A binder at this site on an Alphabaculovirus Nudix hydrolase domain-containing protein faced a mixed surface, where glutamates lay among phenylalanines and aliphatic side chains. Covering the nonpolar groups risked taking water from carboxylates, which would then need other polar partners. Every structure and binding effect described here was calculated, and none was measured.

Target sequence: MRCAGLFMILEADKAVLLCARRSYDSNVAYVDPAQLEHVNFLEKISIPRGKRDGRDIFDYETAVREFIEETGTFFESAWVFRVPFVLQWNDAGVTYKYAIYVGVVKGLLHHVSREPNTYCVKLNCDKPNDYKFNLEVRRYNNEIPRHLYILPLQDYFQYMNEKQLTTYDSSNYLEFFEFVKSVKAKFDRHNLSKFFLLTLKLDTFNFYHTWINERNNNSSSSHVGRNPQRSNILLASAKDLKKIINVV

Starting nanobody, numbered sequentially rather than by an antibody scheme: QVQLVESGGGLVQAGGSLRLSCTASGRTDDIRFMAWFRQAPGKERDRVSAISLSLGLTWYHDSVKGRFTISRDNAKNTVYLQMNSLKPEDTAVYYCAAKDVSGTPNSGEYDYWGQGTQVTVSS

This is the structural model for those sequences.
Amino acid sequence: MRCAGLFMILEADKAVLLCARRSYDSNVAYVDPAQLEHVNFLEKISIPRGKRDGRDIFDYETAVREFIEETGTFFESAWVFRVPFVLQWNDAGVTYKYAIYVGVVKGLLHHVSREPNTYCVKLNCDKPNDYKFNLEVRRYNNEIPRHLYILPLQDYFQYMNEKQLTTYDSSNYLEFFEFVKSVKAKFDRHNLSKFFLLTLKLDTFNFYHTWINERNNNSSSSHVGRNPQRSNILLASAKDLKKIINVV
Amino acid sequence: QVQLVESGGGLVQAGGSLRLSCTASGRTDDIRFMAWFRQAPGKERDRVSAISLSLGLTWYHDSVKGRFTISRDNAKNTVYLQMNSLKPEDTAVYYCAAKDVSGTPNSGEYDYWGQGTQVTVSS
Repeated sequence: MRCAGLFMILEADKAVLLCARRSYDSNVAYVDPAQLEHVNFLEKISIPRGKRDGRDIFDYETAVREFIEETGTFFESAWVFRVPFVLQWNDAGVTYKYAIYVGVVKGLLHHVSREPNTYCVKLNCDKPNDYKFNLEVRRYNNEIPRHLYILPLQDYFQYMNEKQLTTYDSSNYLEFFEFVKSVKAKFDRHNLSKFFLLTLKLDTFNFYHTWINERNNNSSSSHVGRNPQRSNILLASAKDLKKIINVV
Repeated sequence: QVQLVESGGGLVQAGGSLRLSCTASGRTDDIRFMAWFRQAPGKERDRVSAISLSLGLTWYHDSVKGRFTISRDNAKNTVYLQMNSLKPEDTAVYYCAAKDVSGTPNSGEYDYWGQGTQVTVSS
């Protein structure tokens, strides 16, 4: 399978997801945001995911790369279940199929200090499952913006079942939710034999050089954020989560 | 390793109701998802309804929404299908199926099947 995604669980059983507004008016495209002000919306929640590219050897490398690129975050280590779930759904006659890896983050999420989808990630493997990564400037990005959205698992499952899944022709999302619960239960019982430990480290030398080159080539000023190794925890408040769930 | 036994089928007049039961026995610890299928003569087996056992989330085929209700009793390892407002086209053999989502995680195959129970709806 050449499409993969990463479903990461944080402490307090929250999932790291992405959210975009989606219009159900077939006459409105996402190309013109002004047209979206006048249409009905459903929030579309998605797992960070994408197609294999570059130097990806394994599906979980694709999943990790897309996670960092699309969320703007990374983790230093996580326990990842060895067997992915093949998530499949049909939407408007199109079939989507992804190998989804489920894992539990050990510790905190860190910000990359760049906007999601404005950089490419290159993974470098020193030892099995032990990666350094660096960022490369992405010349062009016309993707519809998706925003980091951290939800409690139960709220995610309920929203998907009550709202989003009703818009698909068919799916195995309910089976996937049971799979996620099964993986978390194994983790909570310390049954880790079916997990592997994945570690990531941002290569600050390549980040500094990429940042310098990007600044020299860009006429607009770039805000110099915090050192990329210094992290901010990105967690949505309970109020923000309820607000998003209720906008439909 | 897991046995599924259906009950509650029978003959009923159009507009009537039946409740099907499916009881799981054996190594049920890894069973996470159960469904009802039906097969009319000369037709393929179609999924009618499904339930996630740990989450209680349900799914219904469009042809039965609003008329059928799936439910569970985890203490009895039993899943029910309450069928109301029955129509002659609901006539079929109804099968209970179960899936262990901790094994091979794919979309279409159920691991365990019952023997089926006949439901006949007369006009």

In the starting model, binder CDR2 residues S52 to L55 hydrogen-bonded to E178 on a target helix, while binder L55 and L57 covered the patch around target F157. CDR1 residues R32 and F33 lay against the E178 helix, and framework R47 formed a salt bridge with target E175. CDR3 contributed V101 and P105, the latter touching target V83 and F85 and sharing a backbone hydrogen bond with V86.

Round 1 tested V101→A in CDR3, which gave a much poorer predicted binder. Valine had rested against target E178 and F179, whereas the alanine variant could not be placed reliably. Removing two methyl groups probably left this part of the helix poorly covered.

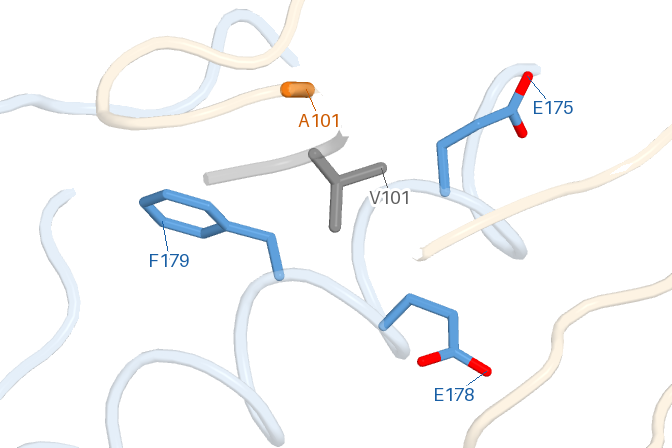
V101→A overlaid on the parent pose near target E175, E178 and F179, with the old side chain gray, the new one orange and target residues blue. Only one of the repeated predictions is pictured each time, with dashes for its possible hydrogen bonds; the description keeps to bonds found in a majority of the models.

In round 2, the CDR2 mutation L53→I was strongly disfavored by the calculation. Leucine had hydrogen-bonded to target E178 through its backbone, and with isoleucine no dependable complex emerged. Branching next to the main chain may have disturbed the loop shape that presented this bond.

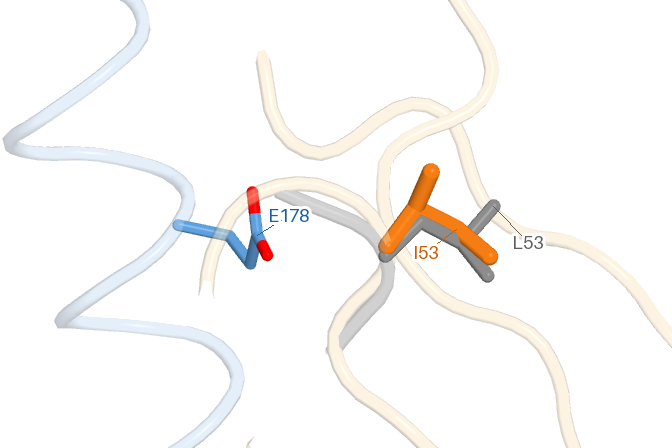
L53→I beside target E178.

Round 3 tried V101→I, which was predicted to be beneficial. Isoleucine kept valine's contacts with target E178 and F179 and also reached E175. Nearby, binder P105 met target F179, and binder N106 gained hydrogen bonds to the backbone of target P84 and V86. Together with the alanine result, this suggested that position 101 rewarded fuller nonpolar coverage. The variant became the parent sequence, against which the next mutations were judged.

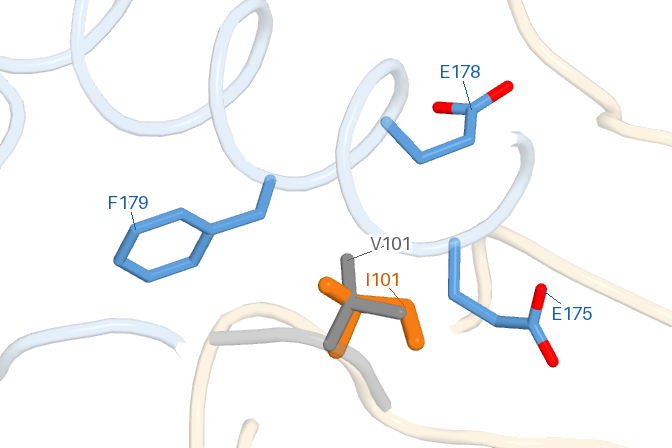
V101→I with target E175, E178 and F179.

G103→P in CDR3, tested in round 4, made a poorer predicted binder. Glycine had no persistent partner, while proline touched target V83 and F179, and binder K99 gained a salt bridge to target E175. However, binder P105 lost target F179, and binder R32 lost target E178 and S182. In this loop, proline seemed to gain contacts at the expense of existing ones.

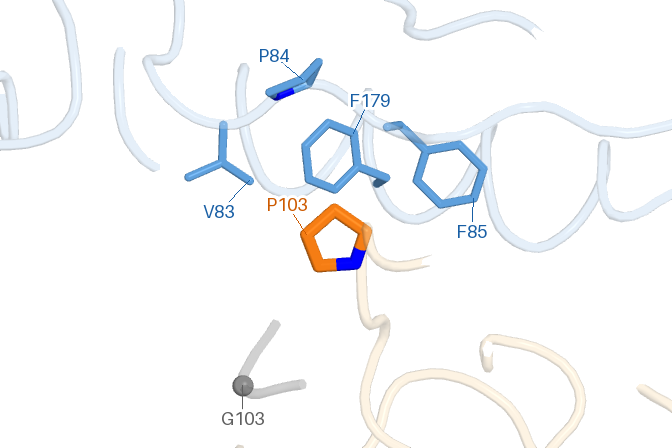
G103→P near target V83, P84, F85 and F179, with the parent overlaid on the new pose.

Round 5 introduced S52→Y in CDR2 and was predicted to be highly deleterious. Serine had sat against target E178 and hydrogen-bonded to it; the tyrosine variant had no trustworthy placement. Although tyrosine also carries a hydroxyl, its ring was probably too large to fit so close to the glutamate.

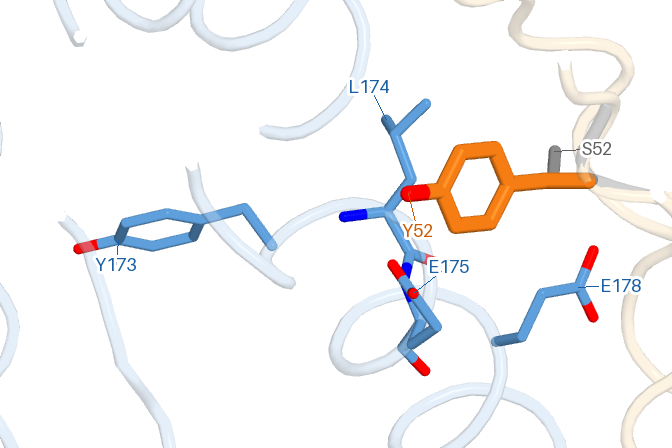
S52→Y overlaid on the parent pose near target Y173, L174, E175 and E178.

Round 6 combined L53→V, S54→K and L55→I in CDR2 with Y110→L in CDR3, and the calculation strongly disfavored the set. The CDR2 backbone bonds to target E178 survived, but the pose moved and the side-chain bonds from binder S52 and S54 disappeared. Binder I55 kept leucine's partners, while L110 lost tyrosine's glancing contact with target E175. Poorer hydrogen bonding around the carboxylate was a plausible cause, though no single mutation could be blamed.

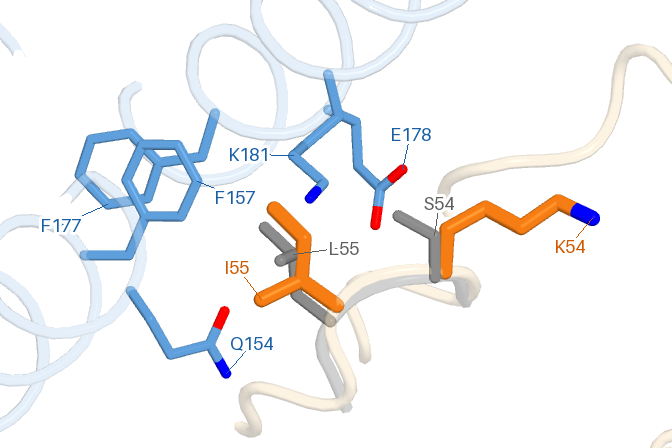
L55→I and S54→K with target Q154, F157, F177, E178 and K181.

In round 7, G108→D in CDR3 produced a better predicted binder. Neither residue held a lasting contact with the target, although binder N106 now lay against target F85. Aspartate may have restricted a flexible loop, but the contacts did not establish a cause. D108 joined I101 in the parent sequence.

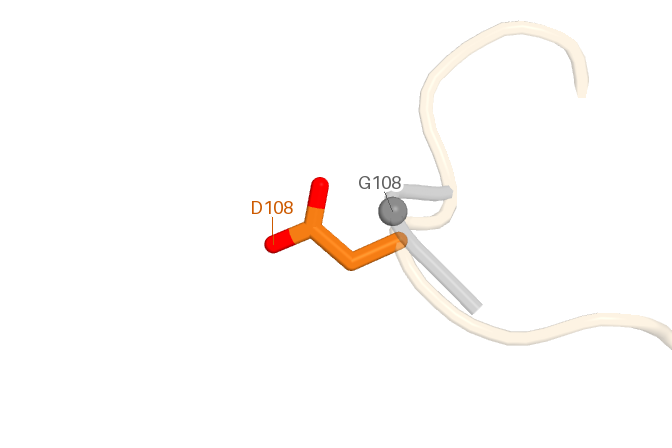
G108→D, with no target residue near enough to draw.

The neighboring mutation S107→P, in round 8, was predicted to be strongly deleterious. Serine had no regular partner, and proline reached target S170 and S171. Despite this and other gains, binder R32 lost its salt bridge to target E178, and binder L57 left target F157. Stiffening CDR3 here alone may have unsettled the other loops.

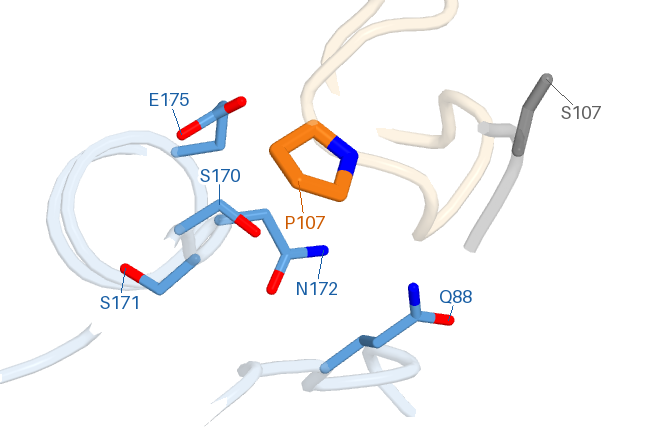
S107→P near target Q88, S170, S171, N172 and E175, with the parent overlaid on the new pose.

Round 9 examined P105→A in CDR3, a far poorer predicted binder. The proline ring had lain against target F85 and F179, whereas alanine only grazed F85. Binder N106 also lost its bond to the backbone of target P84. In this parent sequence, proline apparently both covered the aromatic patch and positioned its neighbor.

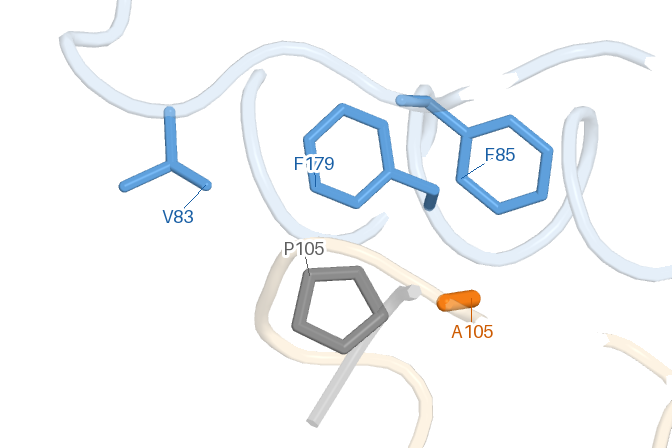
P105→A with target V83, F85 and F179.

Round 10 changed all three CDRs through R32→K, S54→V, L55→F and S102→D, a combination heavily disfavored by the calculation. Binder R32 and S54 had made polar bonds to target E178, L55 had covered target F157, F177 and K181, and binder S102 had hydrogen-bonded to target S182. The variant gave no reliable pose, and the individual effects could not be separated.

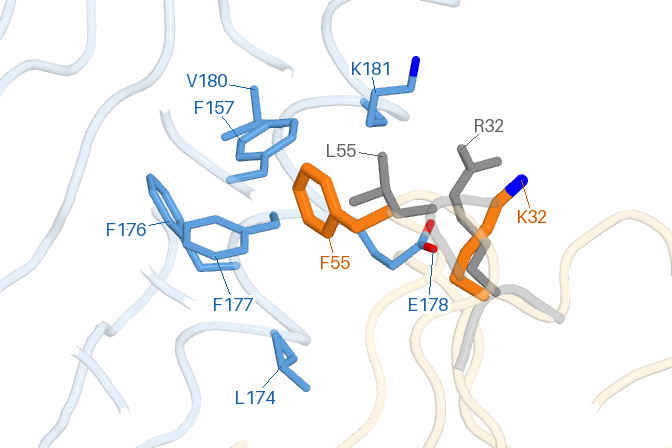
L55→F and R32→K overlaid on the parent pose, near target residues including F157, F177, E178 and K181.

N106→I in CDR3 followed in round 11 and was predicted to be very deleterious. Asparagine had hydrogen-bonded to the backbone of target P84 and V86 while touching F85 and V86. Isoleucine, whose side chain cannot form such bonds, made no sustained contact, and binder P105 lost target F179. This stretch of target backbone seemed to need a polar partner.

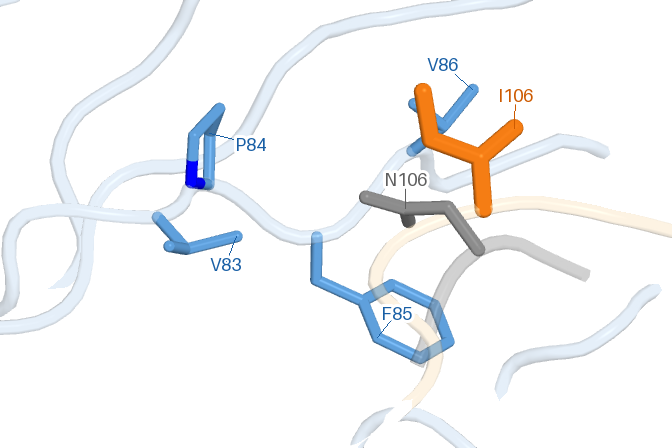
N106→I with target V83, P84, F85 and V86.

Round 12 tested F33→I in CDR1, which was predicted to be neutral. Both side chains covered target L174 and E175, suggesting that an aromatic ring was unnecessary. Binder R47 and Y110 gained hydrogen bonds, while R32 lost its salt bridge to target E178. The parent sequence kept F33.

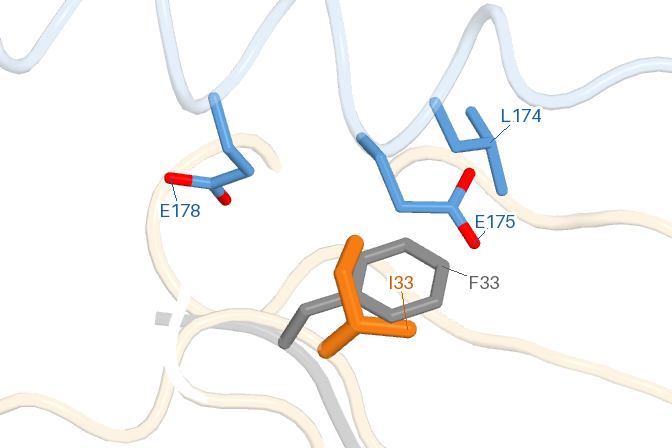
F33→I with target L174, E175 and E178.

In round 13, T104→I in CDR3 yielded a much poorer predicted binder. Neither side chain engaged the target consistently, so direct contacts did not explain the result. The effect may have been indirect, since binder I101 lost target E175 and binder R32 lost its salt bridge.

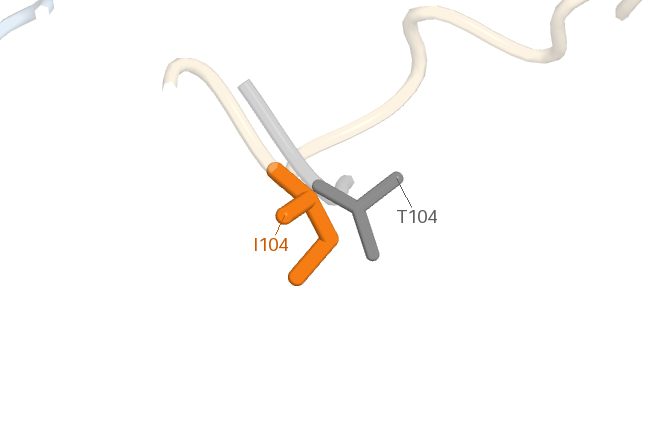
T104→I, with no target residue close enough to show.

Round 14 tried N106→Q, which the calculation strongly disfavored. Glutamine still touched target F85 but lacked asparagine's bonds to the backbone of P84 and V86. The same amide on a chain one methylene longer did not substitute, so reach appeared to matter as well as polarity.

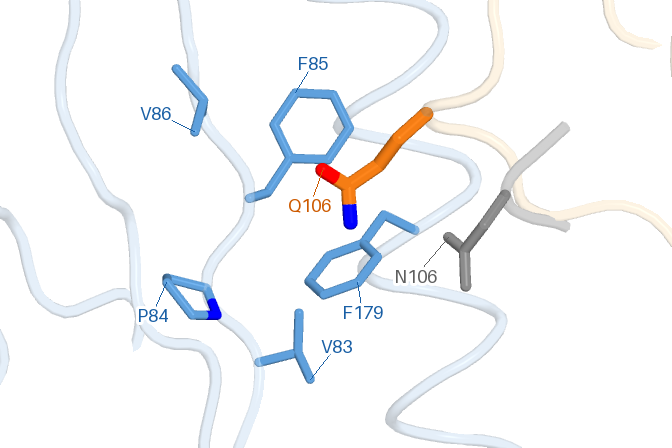
N106→Q near target V83, P84, F85, V86 and F179, with the parent overlaid on the new pose.

P105→Y, in round 15, was predicted to be highly deleterious. Tyrosine retained proline's contact with target F85 but not F179, and binder R32 again lost its salt bridge. With both smaller and larger replacements disfavored, this version of the loop probably depended on proline's shape.

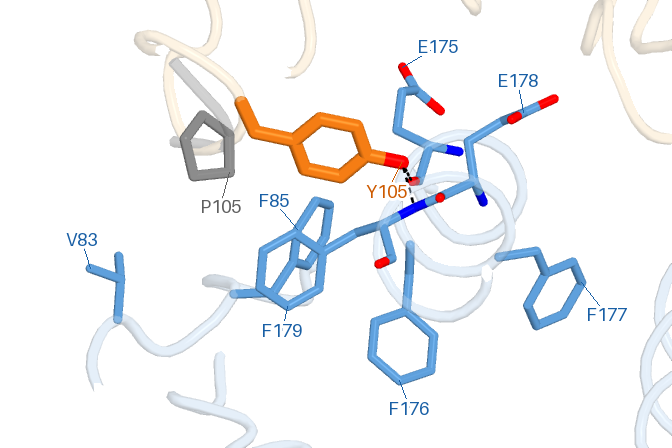
P105→Y among target residues including V83, F85, E175 and F179.

Round 16 made the CDR2 mutation L57→V and gave a far poorer predicted binder. Leucine had spanned target F157, N161 and L174, but valine reached only L174, and binder L53 lost its backbone bond to target E178. New salt bridges from binder D30 and D100 to target R189 and K186, respectively, apparently could not offset the shorter reach.

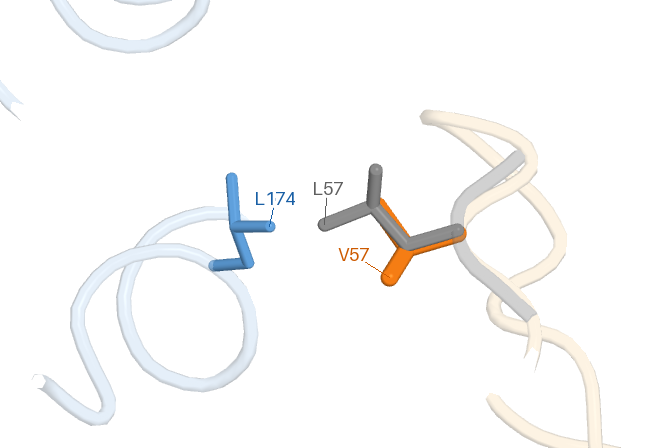
L57→V beside target L174, with the parent overlaid on the new pose.

Round 17 combined F33→I, G103→P, P105→A and S107→P, and the set was favored by the calculation. Binder I33 kept target L174 and E175 and added E178. Where glycine had been unengaged, binder P103 touched target V83 and shared a backbone hydrogen bond with V86, as binder P105 had at the start. Binder A105 gave up target F179 but met F85 and E175 and bonded through its backbone to N172, which binder P107 now also touched. Losses included the salt bridge from binder R47 to target E175.

Singly, F33→I had been neutral and the other three deleterious in the predictions. Relocating the prolines together probably allowed a different CDR3 arrangement, though no one mutation could take the credit. All four were kept.

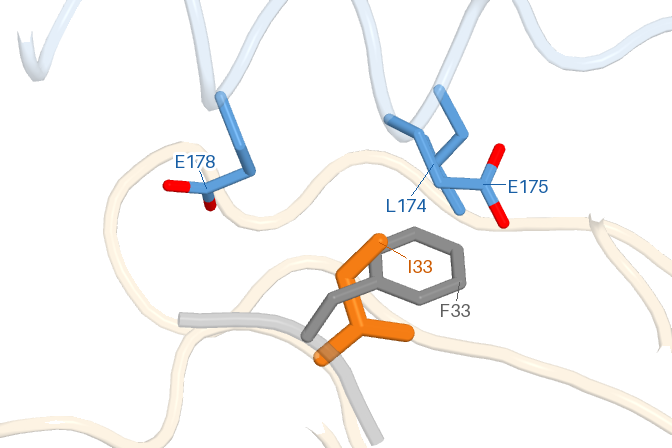
F33→I in round 17, with target L174, E175 and E178.

This variant was the best overall and a far better predicted binder than the starting nanobody, with a confidently modelled interface. It carried F33→I, V101→I, G103→P, P105→A, S107→P and G108→D.

Final sequence: QVQLVESGGGLVQAGGSLRLSCTASGRTDDIRIMAWFRQAPGKERDRVSAISLSLGLTWYHDSVKGRFTISRDNAKNTVYLQMNSLKPEDTAVYYCAAKDISPTANPDEYDYWGQGTQVTVSS

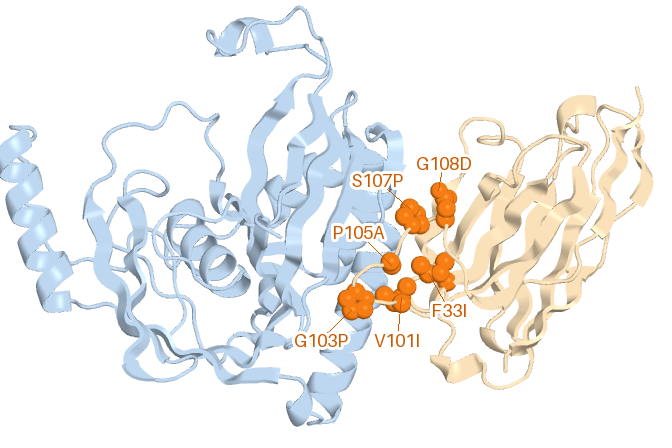
The final complex, with the target pale blue, the binder pale orange and side chains that differ from the start as orange spheres.

Overall, the predictions favored a binder that surrounded target E178 with hydrogen bonds, from small serines at 52 and 54 and from the CDR2 backbone, with leucine retained at 53. Around that center they favored nonpolar side chains with enough reach: leucines at 55 and 57 over target F157 and F177, isoleucine at 101 against target F179, and phenylalanine or isoleucine at 33. Target E175 had a basic partner, binder R47 at first and K99 in the end.

Along target V83 to V86, the calculations preferred a CDR3 that paired nonpolar contact with hydrogen bonding to the target backbone. Binder P105 with N106 supplied this, and the design carrying P103, A105 and P107 together did better; aspartate at 108 helped without a lasting contact. The predictions argued against bulk at 52, β-branching at 53, shorter side chains at 57 or 101, isoleucine at 104, replacing N106 while it bonded to the target backbone, and adding or removing CDR3 prolines one at a time.